Designing a minibinder against a putative quinol monooxygenase

The surface that the binder covered was made of a helical stretch of the target, the neighbouring strands, and a loop leading into the C-terminal strand. It mixed hydrophobic side chains with charged ones and exposed backbone. The target was a putative quinol monooxygenase from Sphingomonadaceae, and the binder was an 83-residue helical miniprotein. All structures and binding effects described here were computed, not measured.

Target sequence: MHALFLTHSSTPGRRDELEAVWRRHMMPAIDANDGHLVYIYSFGTDPDTVGAFQLYRSKEDADAFVQSPAYLAYLNEARPLLAHDPDVTILEPRWVKGA

Starting binder sequence: SKEDEEFIKEAAELIKEMAKAKGQDEELSKKIKELAKKAAEKYGEEEAVEMVKKIIKNSDGDTLFIIYARHFLVYIKDFVRQQ

This is the structural model for those sequences.
Amino acid sequence: MHALFLTHSSTPGRRDELEAVWRRHMMPAIDANDGHLVYIYSFGTDPDTVGAFQLYRSKEDADAFVQSPAYLAYLNEARPLLAHDPDVTILEPRWVKGA
Amino acid sequence: SKEDEEFIKEAAELIKEMAKAKGQDEELSKKIKELAKKAAEKYGEEEAVEMVKKIIKNSDGDTLFIIYARHFLVYIKDFVRQQ
Repeated sequence: MHALFLTHSSTPGRRDELEAVWRRHMMPAIDANDGHLVYIYSFGTDPDTVGAFQLYRSKEDADAFVQSPAYLAYLNEARPLLAHDPDVTILEPRWVKGA
Repeated sequence: SKEDEEFIKEAAELIKEMAKAKGQDEELSKKIKELAKKAAEKYGEEEAVEMVKKIIKNSDGDTLFIIYARHFLVYIKDFVRQQ
């Protein structure tokens, strides 16, 4: 298993627009992707922060998804809504409940 | 070309450093954006796509490398459209 924890910062006041872009491109692709075991899309307590926990079946599945047309379509539309590049951490799951 | 290969090498090194920084280095981000602007002045959008594919294919980098390489591509596309 291969996990990512990602945070985005939206430009001020535009987090709802960023979510709409994510729902248009990312959500359907994630829903259809057997390589995603868990995906949790969350708002942070800071009004401009989103966090996404991602549990992939394998590193190869993660690499394939971040190269997908849906991922690029998301980045193209999200670009003006993002304050900076995301903070991303790779994690090795040691124990999982409910997945 | 030799100049194209040098550009690809420079981009790959900066993206590798950005992946090590987990995307959180303002000076690296600035250098990457400047390189993307140079790429946009010299290459078209389609050529930039092929360059970034080569960067990803020739790397043994992890998922973070790929993510930041895709962001680099989007910066190039943005600069091309501003010209």

The binder's fourth helix supplied most of the starting interface, with Thr63, Ile66 and Ile67 gathered around target Val66, and Tyr68, His71 and Tyr75 facing target Asp85 and Pro86. Each variant was made from the running best and compared with it.

Lys22→Arg was predicted to enhance affinity. In its binder loop, the lysine had only grazed target residues Pro86 to Thr89, whereas the arginine formed a salt bridge with Asp87 and a hydrogen bond to Thr89. The broad guanidinium group, with its several donors, probably let it serve both partners. This variant became the running best.

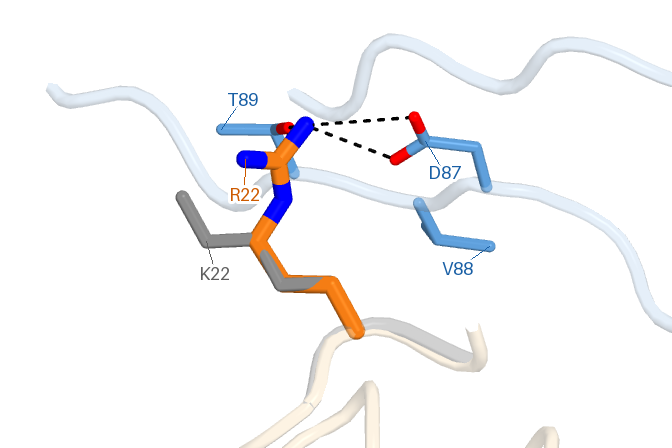
Lys22→Arg beside target Asp87, Val88 and Thr89, with the old side chain gray, the new one orange and target residues blue. Each close-up shows one of several predicted models, with close polar atoms joined by dashes; some don't hold up in repeat predictions, and the text doesn't count them.

The Gln24→Lys form of the binder was predicted to grip the target less tightly. This nearby loop position kept its contact with target Asp87 and added a salt bridge to it, so the contacts did not explain the decline. Possibly a second positive charge had little to offer an aspartate already paired with binder Arg22. Gln24 stayed.

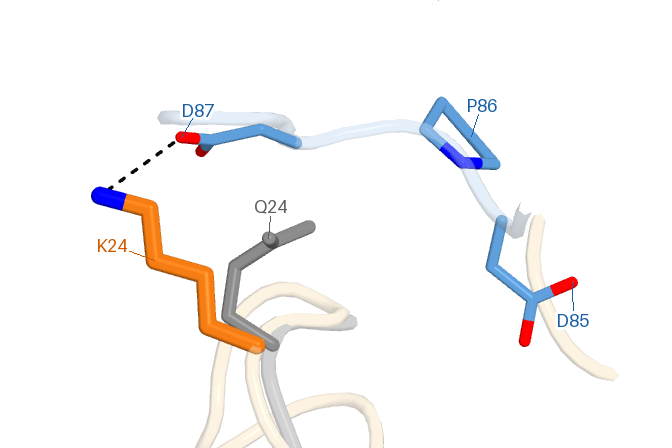
Gln24→Lys beside target Asp85, Pro86 and Asp87.

Leu64→Tyr with Asp78→Asn, both in the fourth helix, came out as probably far looser than the running best. The tyrosine kept the leucine's contacts with target Val88 and Ile90, added Thr89, and hydrogen-bonded to the Ile90 backbone. However, binder Thr63 lost target Ala62, and the neutral Asn78 scarcely reached target Arg79. Crowding by the ring or loss of a complementary charge could have been responsible. Neither substitution was kept.

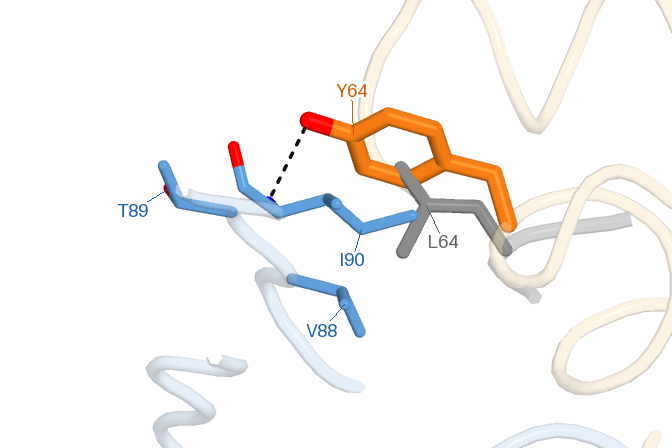
Leu64→Tyr beside target Val88, Thr89 and Ile90.

For Gly23→Pro with Ile66→Asp, binding was expected to be far weaker. The complex could not be modelled with confidence, so there were no new contacts to read. Ile66 had rested against target Asp63, Val66 and Gln67, where an aspartate would bring like charges together and remove hydrophobic surface. Proline might also have strained the binder loop. The pair was discarded.

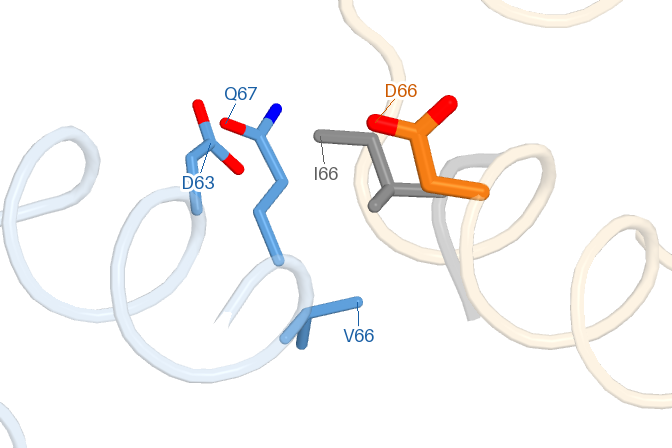
Ile66→Asp beside target Asp63, Val66 and Gln67.

Arg22→Lys with Thr63→Val gave a far looser binder in the prediction. Returning to lysine gave up the bonds to target Asp87 and Thr89. Valine, similar to threonine in shape but without its hydroxyl, kept the nonpolar contacts and a backbone hydrogen bond to target Asp63, but lost the bond to target His2. Lysine was already the less favored residue at 22, so the valine's share was uncertain. Both were dropped.

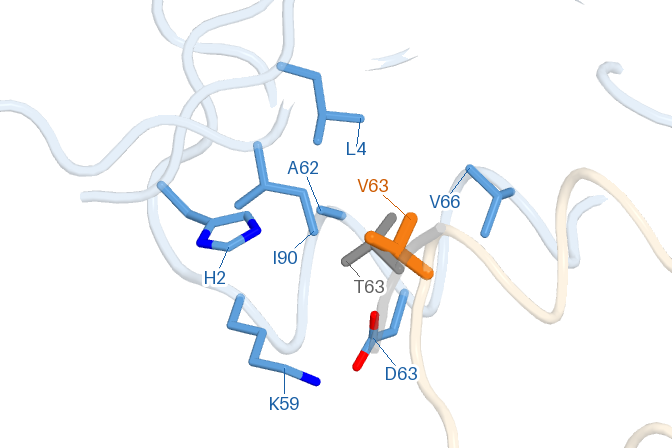
Thr63→Val among target His2, Leu4, Ala62, Asp63, Val66 and Ile90.

With Met51→Leu and Arg70→Gln, affinity was predicted to rise greatly. Position 51, in the binder's third helix, made no lasting target contact with either residue. At 70, glutamine kept the hydrogen bond to the target Val66 backbone and the contact with Leu72, but exchanged Gln67 for Tyr71. A shorter, neutral side chain may have suited this partly hydrophobic site, or Leu51 may have helped the binder's own fold. Their effects were not separated, and both entered the running best.

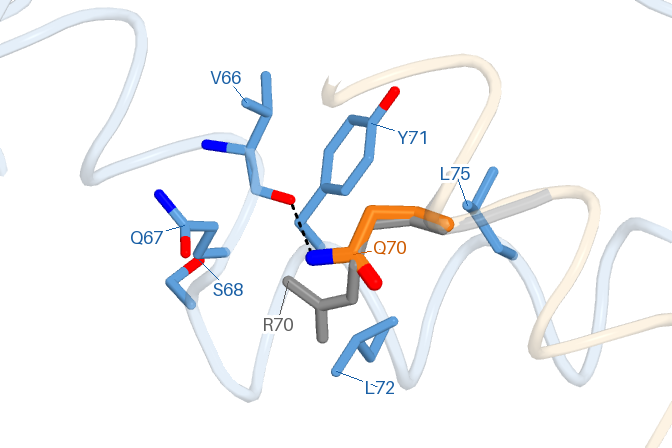
Arg70→Gln beside target Val66, Gln67, Tyr71 and Leu72.

Arg22→Ile with Gln24→Phe was predicted to reduce affinity. Isoleucine lost the arginine's links to target Asp87, Val88 and Thr89. Phenylalanine lay against target His84 and Asp85 but could not make the glutamine's hydrogen bond to the Asp85 backbone. Hydrophobic side chains seemed a poor match for this polar stretch, and the pair was set aside.

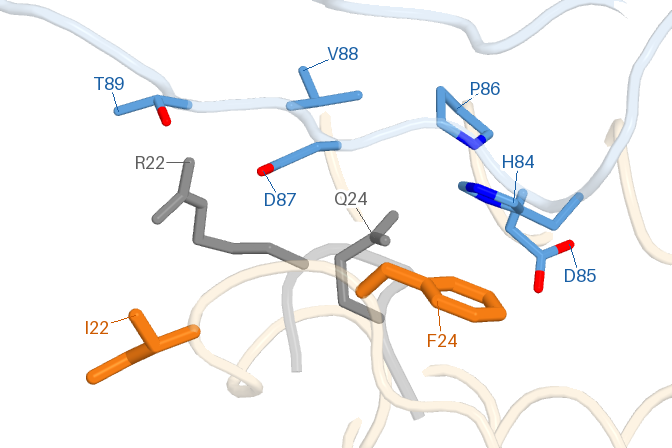
Arg22→Ile and Gln24→Phe along target residues His84 to Thr89.

The Tyr68→Asn form was modelled as holding the target less tightly. From the fourth helix, the tyrosine had covered target Asp85 and Pro86 and hydrogen-bonded to the backbone of Pro86 and Val88. Asparagine merely brushed Pro86. Although polar, it was apparently too short to reach those backbone groups, and Tyr68 remained.

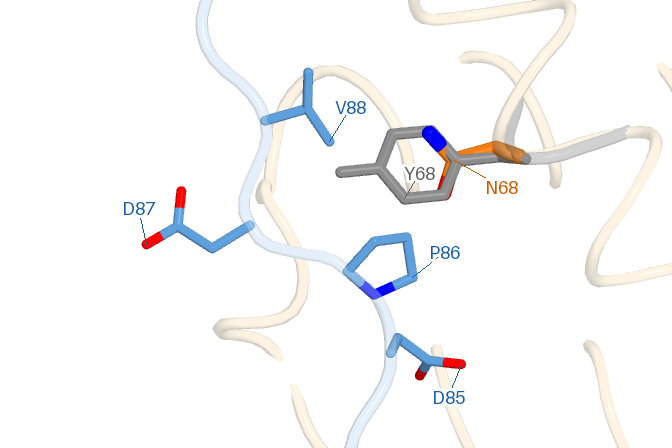
Tyr68→Asn beside target Asp85, Pro86, Asp87 and Val88.

Leu64→Ala with Tyr75→Phe was probably indistinguishable from the running best in predicted binding. Even alanine touched target Val88 and Ile90, and binder Tyr68 gained contact with Val88. Phenylalanine stayed against target Arg79 but lost Asp85, which picked up a hydrogen bond from binder Ser29. Either both changes were tolerated or they offset each other. Neither was adopted.

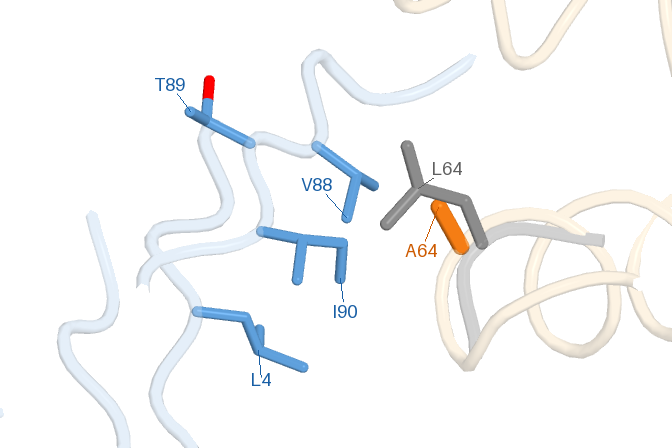
Leu64→Ala beside target Leu4, Val88, Thr89 and Ile90.

For Ile56→Val with Ile66→Ser, the expected binding was much weaker. Position 56, in the third helix, stayed at the fringe of target Gln67. Serine at 66, however, lost target Asp63 and only skimmed Val66 and Gln67. Lost hydrophobic cover was the more obvious explanation, though the two substitutions came together. Both were rejected.

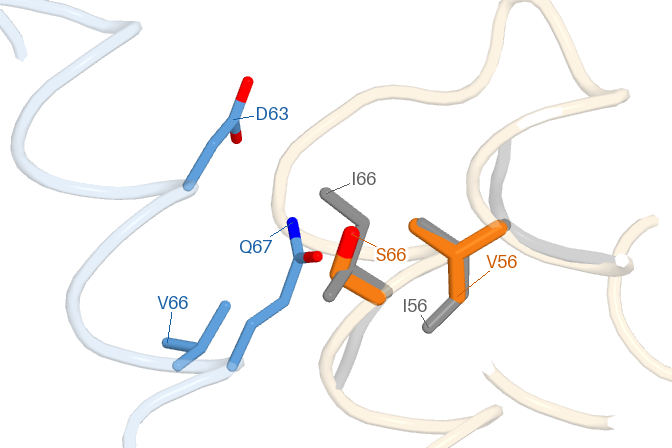
Ile56→Val and Ile66→Ser near target Asp63, Val66 and Gln67.

Ile56→Val with Leu64→Val gave a binder predicted to be about as tight as the running best. Val64 kept target Val88 and Ile90 and added Thr89, while Val56 again remained marginal. Because Ile56→Val was tolerated here, Ile66→Ser became the likelier cause of the preceding loss. The running best was unchanged.

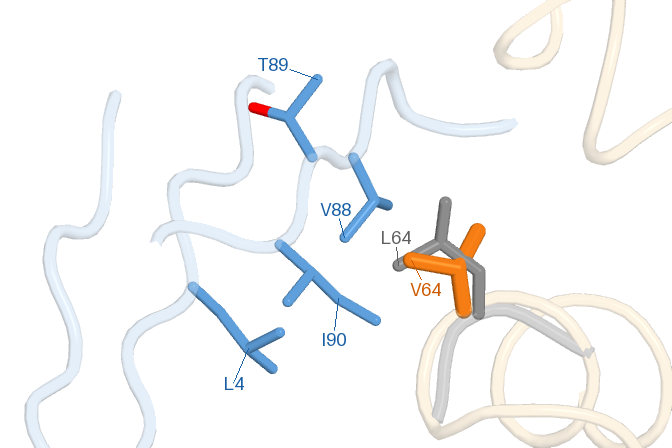
Leu64→Val beside target Leu4, Val88, Thr89 and Ile90.

With Asp62→Lys and His71→Leu, predicted affinity fell sharply. The charge reversal, just before the fourth helix, took position 62 away from target Ile90 and left it near target Lys59, a like charge. Leu71 kept target Leu75 and Pro86 but lost Asp85. Binder Thr63 also lost target Ala62 and Val66, suggesting that the start of the helix had shifted. Either substitution could have caused this, and neither was kept.

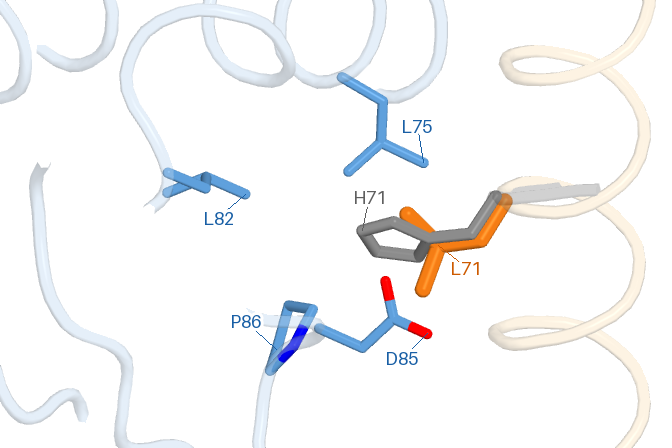
His71→Leu beside target Leu75, Leu82, Asp85 and Pro86.

Gln24→Phe, now on its own, was predicted to lower affinity. The ring again met target His84 and Asp85, and a backbone hydrogen bond to Asp87 replaced the bond to Asp85. Binder Arg22, though unchanged, lost its salt bridge to Asp87 and its hydrogen bond to Thr89. The bulky residue seemed to disturb its neighbour, and Gln24 was retained.

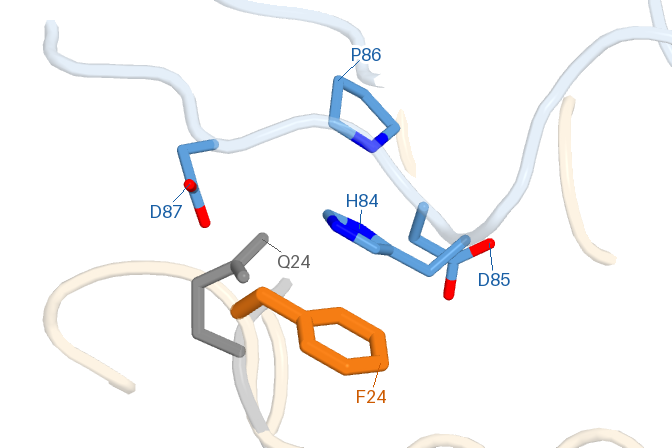
Gln24→Phe beside target His84, Asp85, Pro86 and Asp87.

The form carrying Thr63→Val and Gln70→Lys had a looser computed grip. Valine once more lost the hydrogen bond to target His2. Lysine touched target Gln67 and Tyr71 but gave up Leu72 and the hydrogen bond to the Val66 backbone. Each substitution thus removed a polar anchor, and either might have explained the decline. Both were dropped.

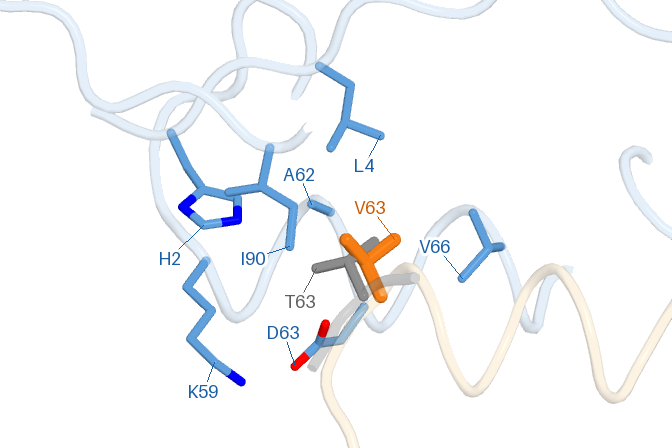
Thr63→Val among target His2, Leu4, Ala62, Asp63, Val66 and Ile90.

Leu73→Tyr was flagged by the prediction as probably looser than the running best. At the margin of the fourth helix, both residues only glanced off target Leu72, and the sole gain was between binder Lys77 and target Asn76. These contacts did not account for the result. Leu73 stayed.

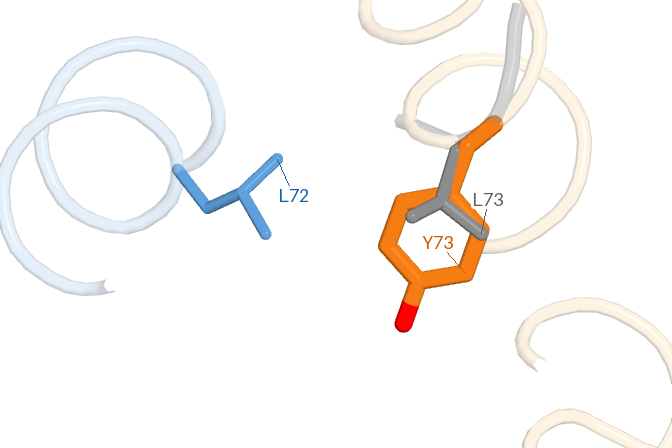
Leu73→Tyr beside target Leu72.

For Tyr68→Leu, binding was expected to be weaker. Leucine made no persistent target contact, giving up both the cover over Asp85 and Pro86 and the backbone hydrogen bonds. Together with the asparagine variant, this suggested that neither polarity nor hydrophobicity sufficed without the tyrosine's reach. The substitution was not kept.

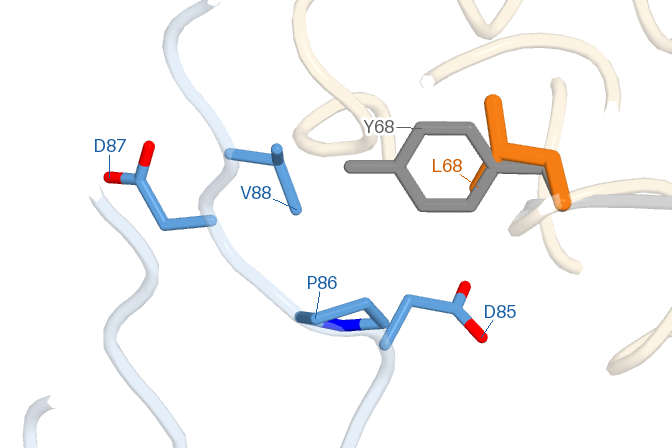
Tyr68→Leu beside target Asp85, Pro86, Asp87 and Val88.

Asp62→Asn yielded a binder modelled as about as tight as the running best. The similarly shaped asparagine kept the contact with target Ile90, so a negative charge appeared unnecessary here. Asp62 remained in place.

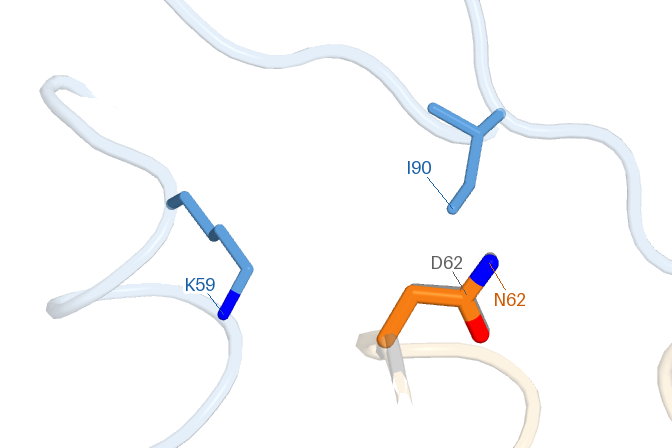
Asp62→Asn beside target Lys59 and Ile90.

With Met18→Gln and Leu64→Ala, affinity was predicted to rise. In the first helix, methionine had simply leaned on target Asp85, whereas glutamine hydrogen-bonded to it, a natural pairing of amide and carboxylate. Ala64 still met target Val88 and Ile90, and binder Tyr68 again gained Val88. The earlier neutral variant containing Ala64 pointed toward Gln18, but neither substitution was tested alone. Both joined the running best.

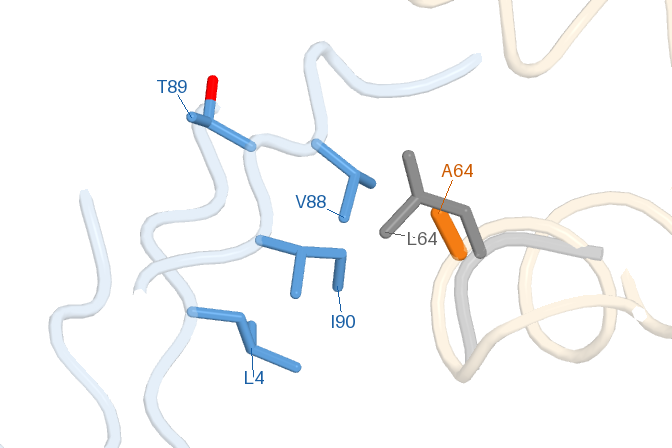
Leu64→Ala beside target Leu4, Val88, Thr89 and Ile90.

Gly61→Asp was predicted to be affinity-neutral. This loop position gained a hydrogen bond to target Lys59, but through its own backbone, and the new carboxylate formed no salt bridge. The extra bond seemed to count for little, and Gly61 was retained.

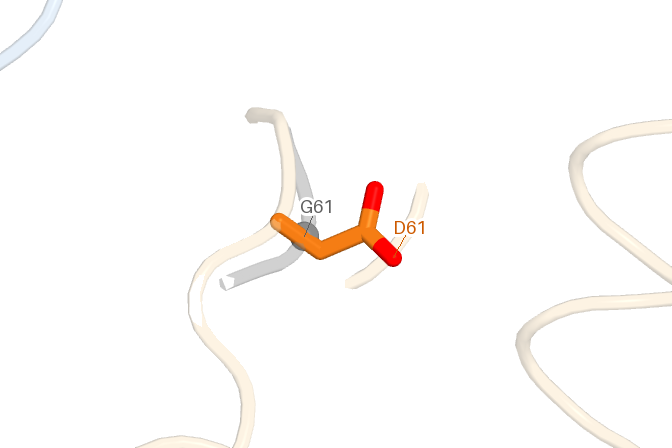
Gly61→Asp, with no target residue close enough to be drawn.

The best design overall carried Met18→Gln, Lys22→Arg, Met51→Leu, Leu64→Ala and Arg70→Gln. It was predicted to bind far better than the starting design, and its interface was modelled with confidence.

Final binder sequence: SKEDEEFIKEAAELIKEQAKARGQDEELSKKIKELAKKAAEKYGEEEAVELVKKIIKNSDGDTAFIIYAQHFLVYIKDFVRQQ

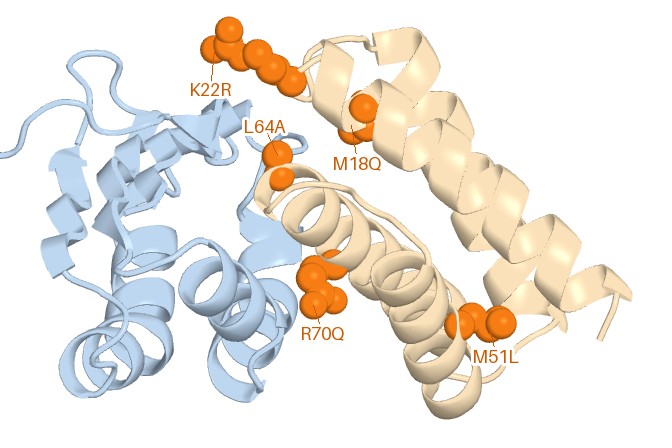
The whole final complex, with the target pale blue, the binder pale orange and side chains that differ from the start shown as orange spheres.

Along the target's Asp85 to Thr89 stretch, the predictions favored polar partners with enough reach. The clearest cases were binder Arg22, bridging Asp87 and Thr89, and binder Tyr68, covering Pro86 and bonding to the backbone. Glutamine was preferred to lysine or phenylalanine at binder position 24, and Gln18, facing target Asp85, was favored in company with Ala64.

Around target Val66, the predictions favored hydrophobic Ile66, the hydroxyl of Thr63 near target His2, and neutral Gln70 alongside Leu51, although all this evidence came from paired substitutions. Binder position 64 accepted small or medium aliphatic residues against target Val88 and Ile90. Binder Ile67 and Val74 provided further nonpolar contact but were never varied, while His71 by target Pro86 and Asp78 by target Arg79 were replaced only in pairs that fared much worse.

The predictions argued against shortening binder Arg22 or Tyr68 and against tyrosine at 73, and less directly against small polar or acidic residues at 66, tyrosine at 64 and lysine at 62. An added salt bridge or hydrogen bond did not reliably improve predicted binding, so each needed to be judged together with what happened to the contacts around it.